Side-chain changes in a minibinder against a DUF1999 domain-containing protein

The starting design was a 79-residue minibinder that laid its first strand and a helix against its target, a DUF1999 domain-containing protein. Nothing was measured in the laboratory: all structures and outcomes were computed predictions.

Target sequence: MTDSTPAAAYRLLLPDDYAALAELDLAAQHELDPGFGGLPEREREGRLSTSLGALKFYERTDHSFVAVRDGAVAGMVLAQSVWQGDKPIVLVRTLLTDPALPEALRAEVYSGLLRALFKSAYDTAVYEVHFVPHRRWPLAADLGDVRRLGDYGVRYLGSREETALPG

Starting binder sequence: GERRLLMKLDLYPAFRDSDGKRVKAHAEIDVYEEDGYDEFDIVIVDEDIKDPEDREILKEGVRNLLNSNLDLVVELVNQ

Here is the predicted structure of the unmutated complex.
Amino acid sequence: MTDSTPAAAYRLLLPDDYAALAELDLAAQHELDPGFGGLPEREREGRLSTSLGALKFYERTDHSFVAVRDGAVAGMVLAQSVWQGDKPIVLVRTLLTDPALPEALRAEVYSGLLRALFKSAYDTAVYEVHFVPHRRWPLAADLGDVRRLGDYGVRYLGSREETALPG
Amino acid sequence: GERRLLMKLDLYPAFRDSDGKRVKAHAEIDVYEEDGYDEFDIVIVDEDIKDPEDREILKEGVRNLLNSNLDLVVELVNQ
Repeated sequence: MTDSTPAAAYRLLLPDDYAALAELDLAAQHELDPGFGGLPEREREGRLSTSLGALKFYERTDHSFVAVRDGAVAGMVLAQSVWQGDKPIVLVRTLLTDPALPEALRAEVYSGLLRALFKSAYDTAVYEVHFVPHRRWPLAADLGDVRRLGDYGVRYLGSREETALPG
Repeated sequence: GERRLLMKLDLYPAFRDSDGKRVKAHAEIDVYEEDGYDEFDIVIVDEDIKDPEDREILKEGVRNLLNSNLDLVVELVNQ
């Protein structure tokens, strides 16, 4: 029982993180869509969540976290609290892990970021966190069950039509 | 192109203002379609958020959320 994975540290987003977070967001978008670089700029900008203005906002939500491992960003969660009448909820905008990490470590970082977020929400008397669960990485058992709110689907039709660069 | 109003929303985001206080803001949002995209006119209606930069940062946070999750936000805020 001597095998251990180096642990990431989880902390609130800081302005010194902004450049690394923008690079992580970009790398994750390329992983999700290999054709991302050929999209129109407006479409690319809409998919990225790490503009300077957005990051300034998420720094102030107290619900946005960075995972740091070996001095480098390993993942992030960008989330905000909103009110439904008198009930606050937390909405996750972005939850990403570094595509260069091994799958097991990515799964650990995914759960670690959510653990930090769930604690932050609970400490501020917010008892609902809404996020899109990852397809491959279930939550660690100590984080509890996720209740599905609805169906969300995407259909990929193949080629990049009029919005893609010619191949 | 010509824009077409689709809906009006109220969102009540929380954030830390420039004085370090957590505030519950009120954003009024007109959602319209222009050139095949959803566009948002966002007004922060709270007089208590007086710093113009705080108001702009808050608008950016609201826009950022709506750009990726409009349908979910509409369902949650209109329950």

Binder Y12 and A14 paired through their backbones with target strand residues W83 and S81, and binder R16 extended the pairing to target R60. Along the binder's helix, I57 and L58 rested against target F57, L65 and L76 met target L91, and N64 hydrogen-bonded to target Y58 and R93. Salt bridges joined binder R16 and R22 to target D62, binder E39 to target R42, and binder D54 to target R60. Each candidate carried mutations in the binder and was compared with the baseline, the best design up to that point.

1. K24R left the ranking essentially unchanged. On the binder's second strand, arginine lay against target W83 as lysine had, and added a hydrogen bond to the backbone of target G85. Binder R22 meanwhile lost its bond to the backbone of target T61. Either long side chain appeared to suit the tryptophan, and the starting design remained the baseline.

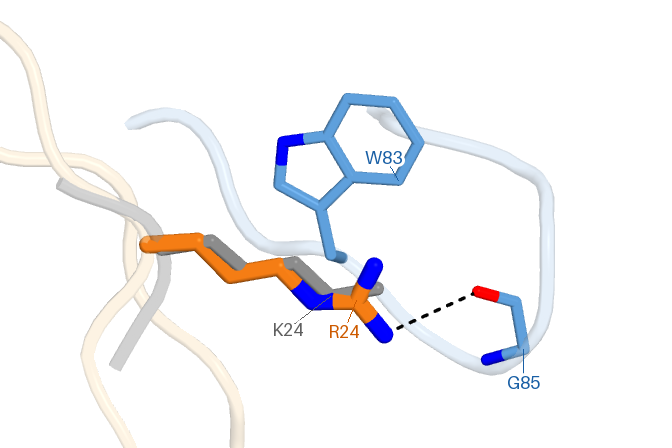
K24R beside target W83 and G85, with the old side chain in gray, the new one in orange and target residues in blue. Only one of the repeated predictions is pictured each time, with dashes for its possible hydrogen bonds; the text counts only contacts that most of the models share.

2. With E39L, the prediction hardly moved. The glutamate, on the binder's third strand, had formed a salt bridge with target R42, whereas leucine found no lasting partner. That charge pair therefore seemed dispensable. The mutation was not kept.

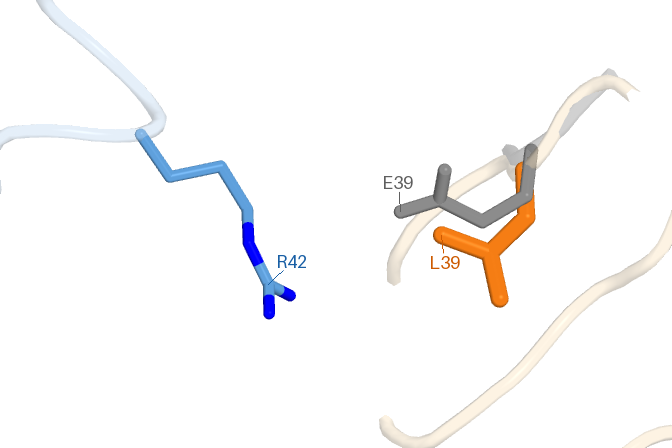
E39L shown with target R42.

3. E53I/L76M came out level with the baseline and was set aside. Within the binder's helix, E53 had only grazed target K56, and isoleucine made no stable contact. Methionine at 76 preserved the backbone hydrogen bond to target Q84 and the packing against L91, and also reached H130 and Y152. Binder S68, however, lost its hydrogen bond to target R93.

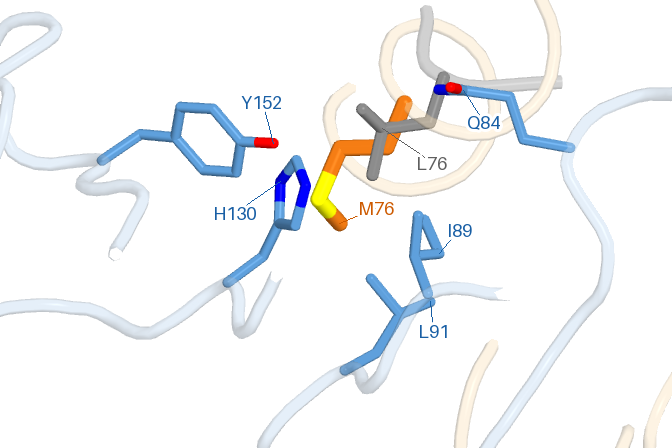
L76M among target Q84, I89, L91, H130 and Y152.

4. F15T/Q79S made no appreciable difference to predicted binding. Replacing the first-strand ring with threonine reduced packing against target R60 to a glancing contact, and neighbouring binder R16 lost its backbone bonds to that residue. At the binder's terminus, serine hydrogen-bonded to target Q84, which glutamine had only brushed. Losses and gains may have cancelled, and neither mutation was retained.

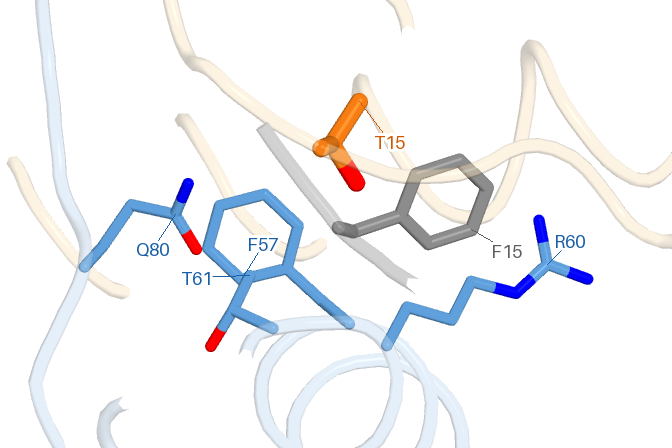
F15T with target F57, R60, T61 and Q80.

5. G61F/L65I ranked far lower and was discarded. In the baseline helix, G61 lay just within reach of target F57, Y58 and Q80, while L65 rested on target L91. The candidate could not be placed reliably, so its contacts were unknown. A phenyl ring plausibly overfilled the space beside the glycine, although a contribution from the branched isoleucine could not be excluded.

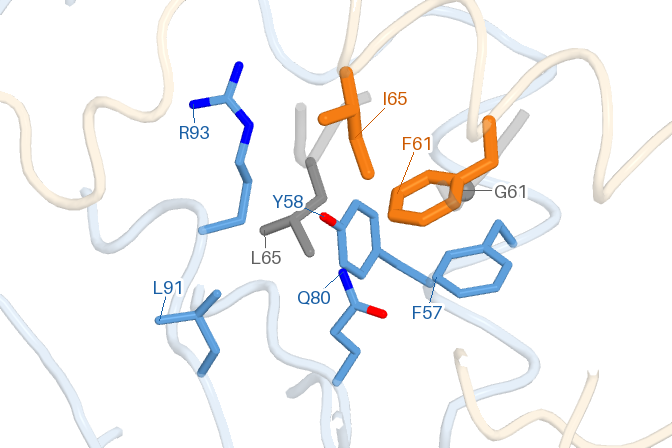
G61F/L65I with target F57, Y58, Q80, L91 and R93.

6. The modelled interaction was about as strong with D54S as without it. The helix aspartate's salt bridge to target R60 became a hydrogen bond from serine, suggesting that a neutral polar partner was sufficient for this arginine. The baseline stood.

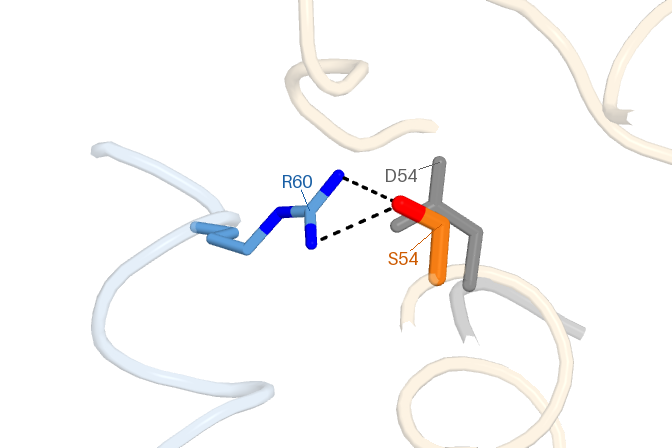
D54S next to target R60.

7. Y37F/G61A was predicted to diminish binding and was dropped. Without its hydroxyl, the third-strand ring no longer held against target R42. Alanine at 61 made contact with target F57, but nearby binder N64 lost its hydrogen bond to target Y58 and its backbone bond to R93. Even a methyl group may have disturbed the seating of the helix, which would agree with candidate 5, but neither candidate changed G61 alone.

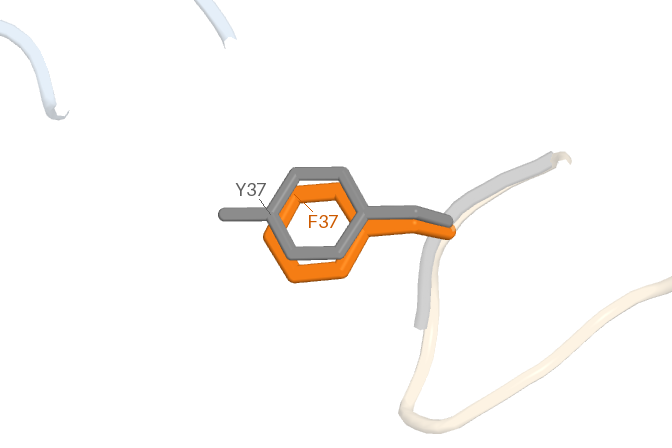
Y37F, with the old binder laid onto the new pose and no target residue near enough to be drawn.

8. R16L neither raised nor lowered the ranking appreciably. Leucine gave up the salt bridge to target D62 and simply lay against it, while preserving the backbone bonds and packing with target R60. The main chain thus seemed to matter more than the charge at this end of the strand. Arginine stayed in the baseline.

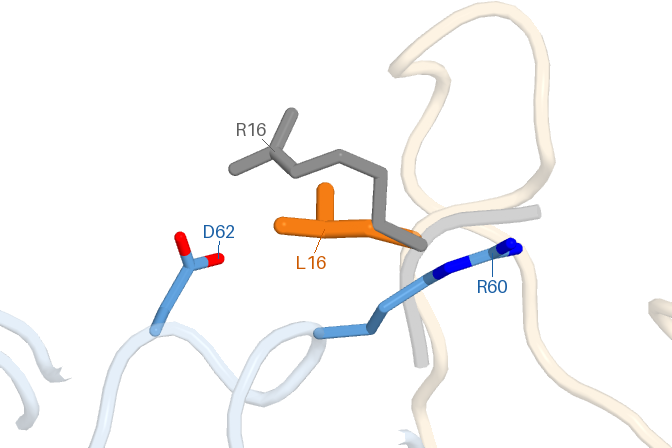
R16L beside target R60 and D62.

9. For Y12F/L65V, the prediction was much the same as for the baseline, which was retained. Phenylalanine reproduced the tyrosine's backbone pairing and packing with target W83, so the hydroxyl appeared unnecessary. The shorter valine only skimmed target L91, which leucine had met fully. Tolerance of a branched residue at 65 made G61F the likelier cause of the loss in candidate 5.

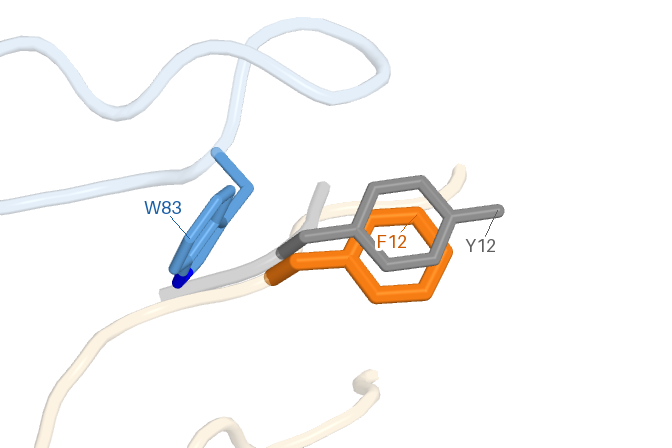
Y12F against target W83.

10. S18A/K24I finished on a par with the baseline and was not adopted. Binder loop position 18 was marginal to target R60 as either serine or alanine. Isoleucine at 24 still leaned on target W83, as lysine and arginine had, suggesting that the indole needed a hydrocarbon surface more than a positive charge.

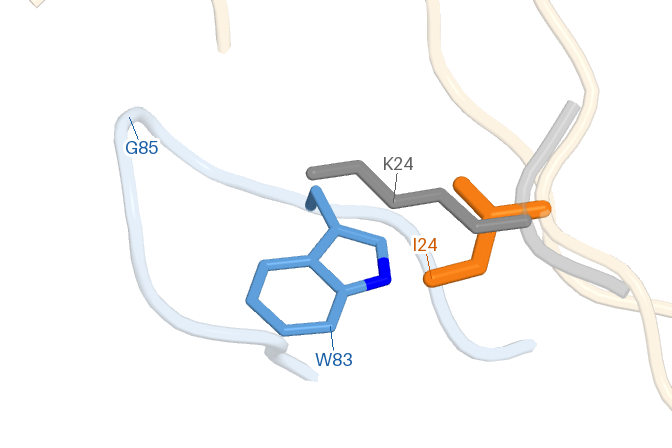
K24I with target W83 and G85.

11. L76I ranked higher and became the baseline. Near the end of the binder's helix, isoleucine kept the backbone bond to target Q84 and the contact with L91, and added packing against H130 and Y152. Binder A14 gained contact with target S81, while binder S68 lost its bond to target R93. The branched side chain may have fitted this largely hydrophobic patch better. Methionine had reached the same residues without benefit in candidate 3, albeit alongside E53I, so the contacts alone did not explain the gain.

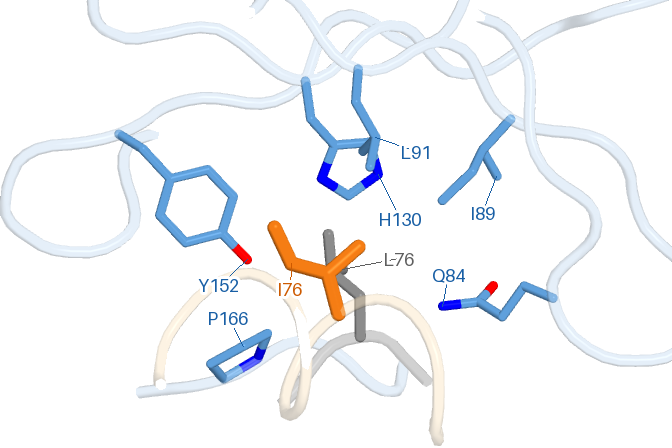
L76I among target Q84, I89, L91, H130, Y152 and P166.

12. Y12F/R22E had little effect on the modelled interaction. Phenylalanine again matched tyrosine against target W83. Reversing the charge at second-strand position 22 removed the salt bridge to target D62 and the hydrogen bonds to T61 and H63, with nothing in their place. These links seemed to contribute little, and the baseline continued with L76I alone.

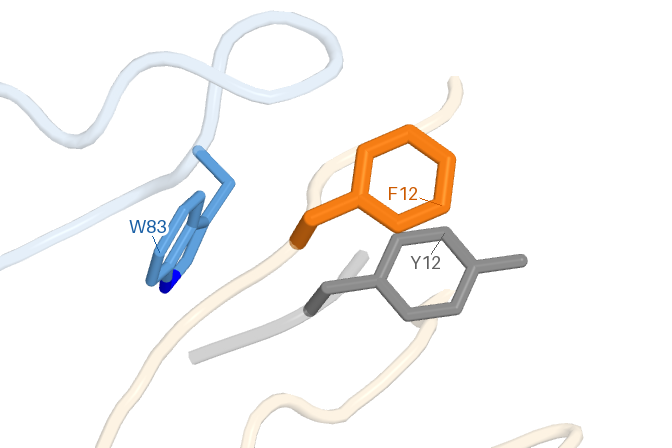
Y12F alongside target W83.

13. R16I/N64K came out neither ahead nor behind. Isoleucine at 16 maintained the backbone bonds to target R60 but lost salt bridges to E59 and D62, while also removing a positive charge from beside R60. Lysine at 64 gave up the asparagine's side-chain bonds to target Y58 and R93, instead forming a salt bridge with E45 and bonding to the backbones of E45 and L48. One polar network apparently substituted for another, and neither mutation was carried forward.

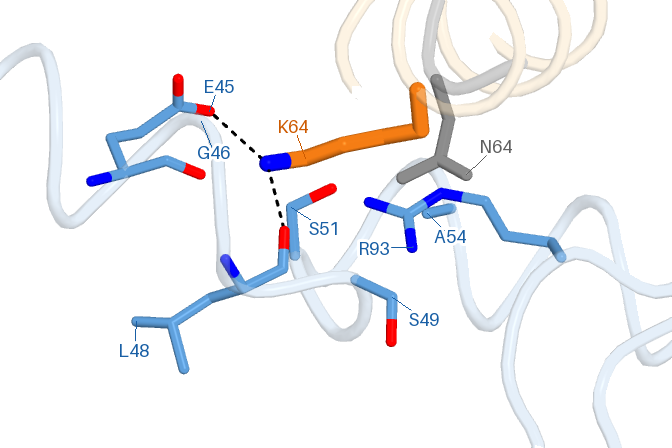
N64K with target E45, G46, L48, S49, S51, A54 and R93.

14. With N69F, the modelled interaction became much weaker. The helix asparagine had had no persistent target contact. Phenylalanine pressed against target R93 and Y152, but the binder shifted, and its L72 lost contact with target Y152. The ring probably made room for itself at the expense of the wider fit. The candidate was rejected.

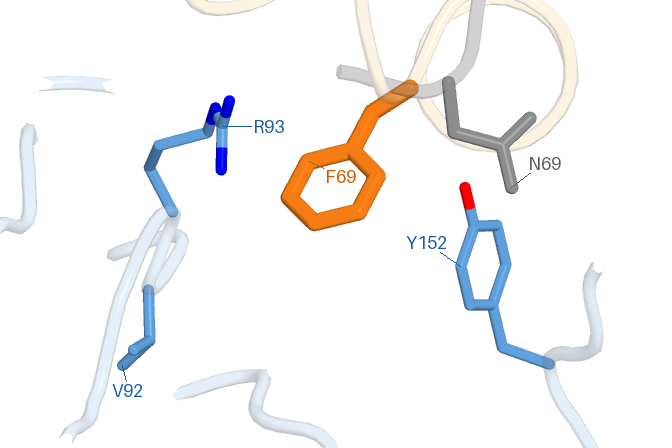
N69F near target V92, R93 and Y152.

15. P13V/A14G was predicted to boost binding, and both mutations joined L76I in the baseline. In the binder's first strand, proline had only skirted target Q80, S81 and V82, whereas valine packed against F57 and Q80. Glycine lost the alanine's packing with target S81 but kept the backbone pairing and added another backbone bond to it. Binder N64, L65 and N67 gained contacts with target L48, R93 and G46, respectively, although binder I76 left target H130 and Y152. Valine suits strands better than proline, and glycine may have allowed a closer approach, but their contributions were not separated.

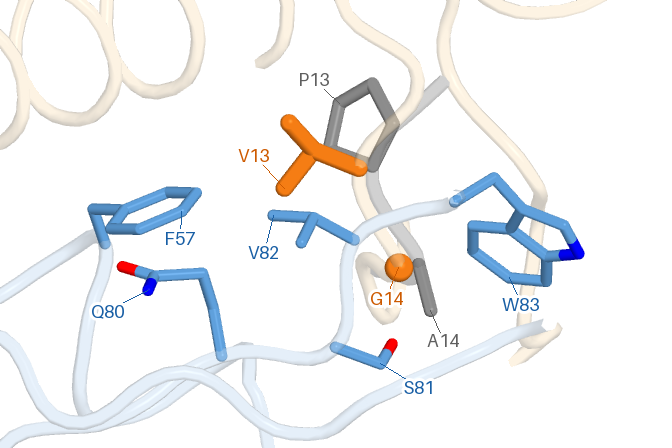
P13V/A14G with target F57, Q80, S81, V82 and W83.

16. E75A ranked alongside the baseline and was not taken up. The helix glutamate had lain against target Y152, a contact that the shorter alanine did not sustain. Binder N64 lost a hydrogen bond to target R93, while binder N67 gained one through its backbone. The contact from position 75 seemed expendable.

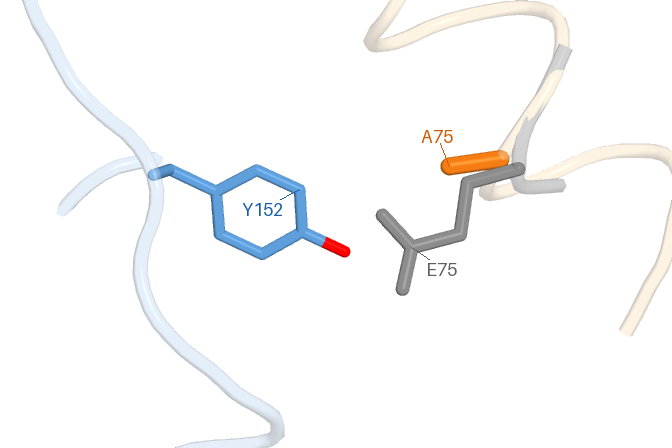
E75A beside target Y152.

17. Predicted binding was indifferent to G1S. Neither glycine nor serine at the binder's amino terminus engaged the target consistently, so little change was to be expected. Glycine was retained.

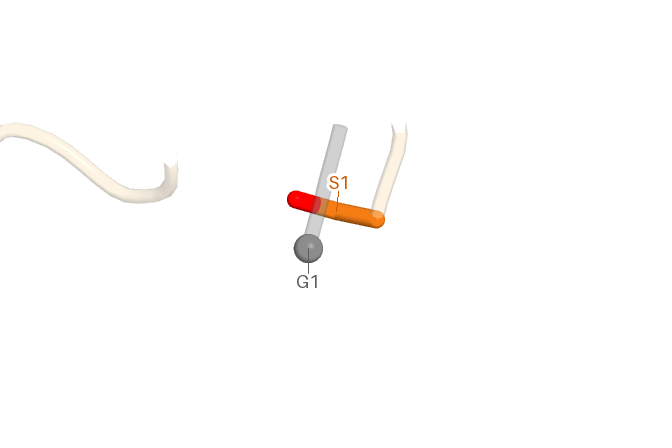
G1S, with no target residue close enough to be drawn.

The best design overall was candidate 15, carrying P13V/A14G/L76I. It ranked higher than the starting design, and its interface was predicted with confidence.

Final binder sequence: GERRLLMKLDLYVGFRDSDGKRVKAHAEIDVYEEDGYDEFDIVIVDEDIKDPEDREILKEGVRNLLNSNLDLVVEIVNQ

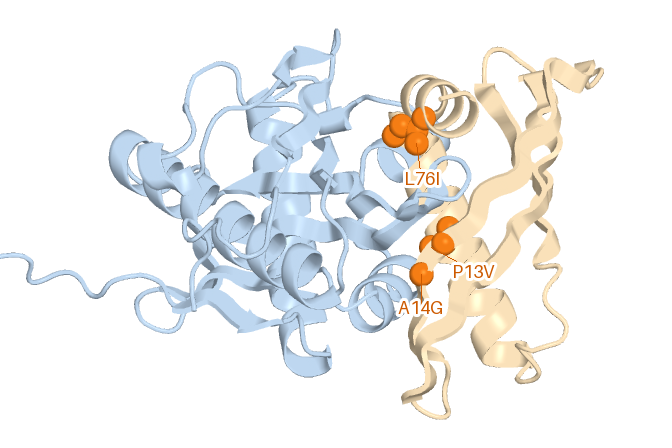
The whole final complex, with the target in pale blue, the binder in pale orange and side chains that differ from the start as orange spheres.

Taken together, the predictions favored a binder whose strand paired closely with target S81 and W83 and continued to R60. Valine at binder position 13, against target F57 and Q80, together with glycine at 14, suited that arrangement. Either tyrosine or phenylalanine served at binder position 12, as did any of the long or hydrophobic side chains tried at 24, both facing target W83. On the helix, the favored design covered target F57 with I57 and L58, and target L91 with L65 and I76, isoleucine being preferred to leucine at 76. Binder position 64 accommodated either asparagine or lysine as a hydrogen-bonding residue.

The salt bridges from binder positions 16, 22, 39 and 54 could each be given up with little predicted cost. What the predictions disfavored was added bulk along the helix, most clearly phenylalanine at 69 and probably any enlargement of G61. Because the losses at 61 came with other mutations, they also favored caution over L65I and Y37F.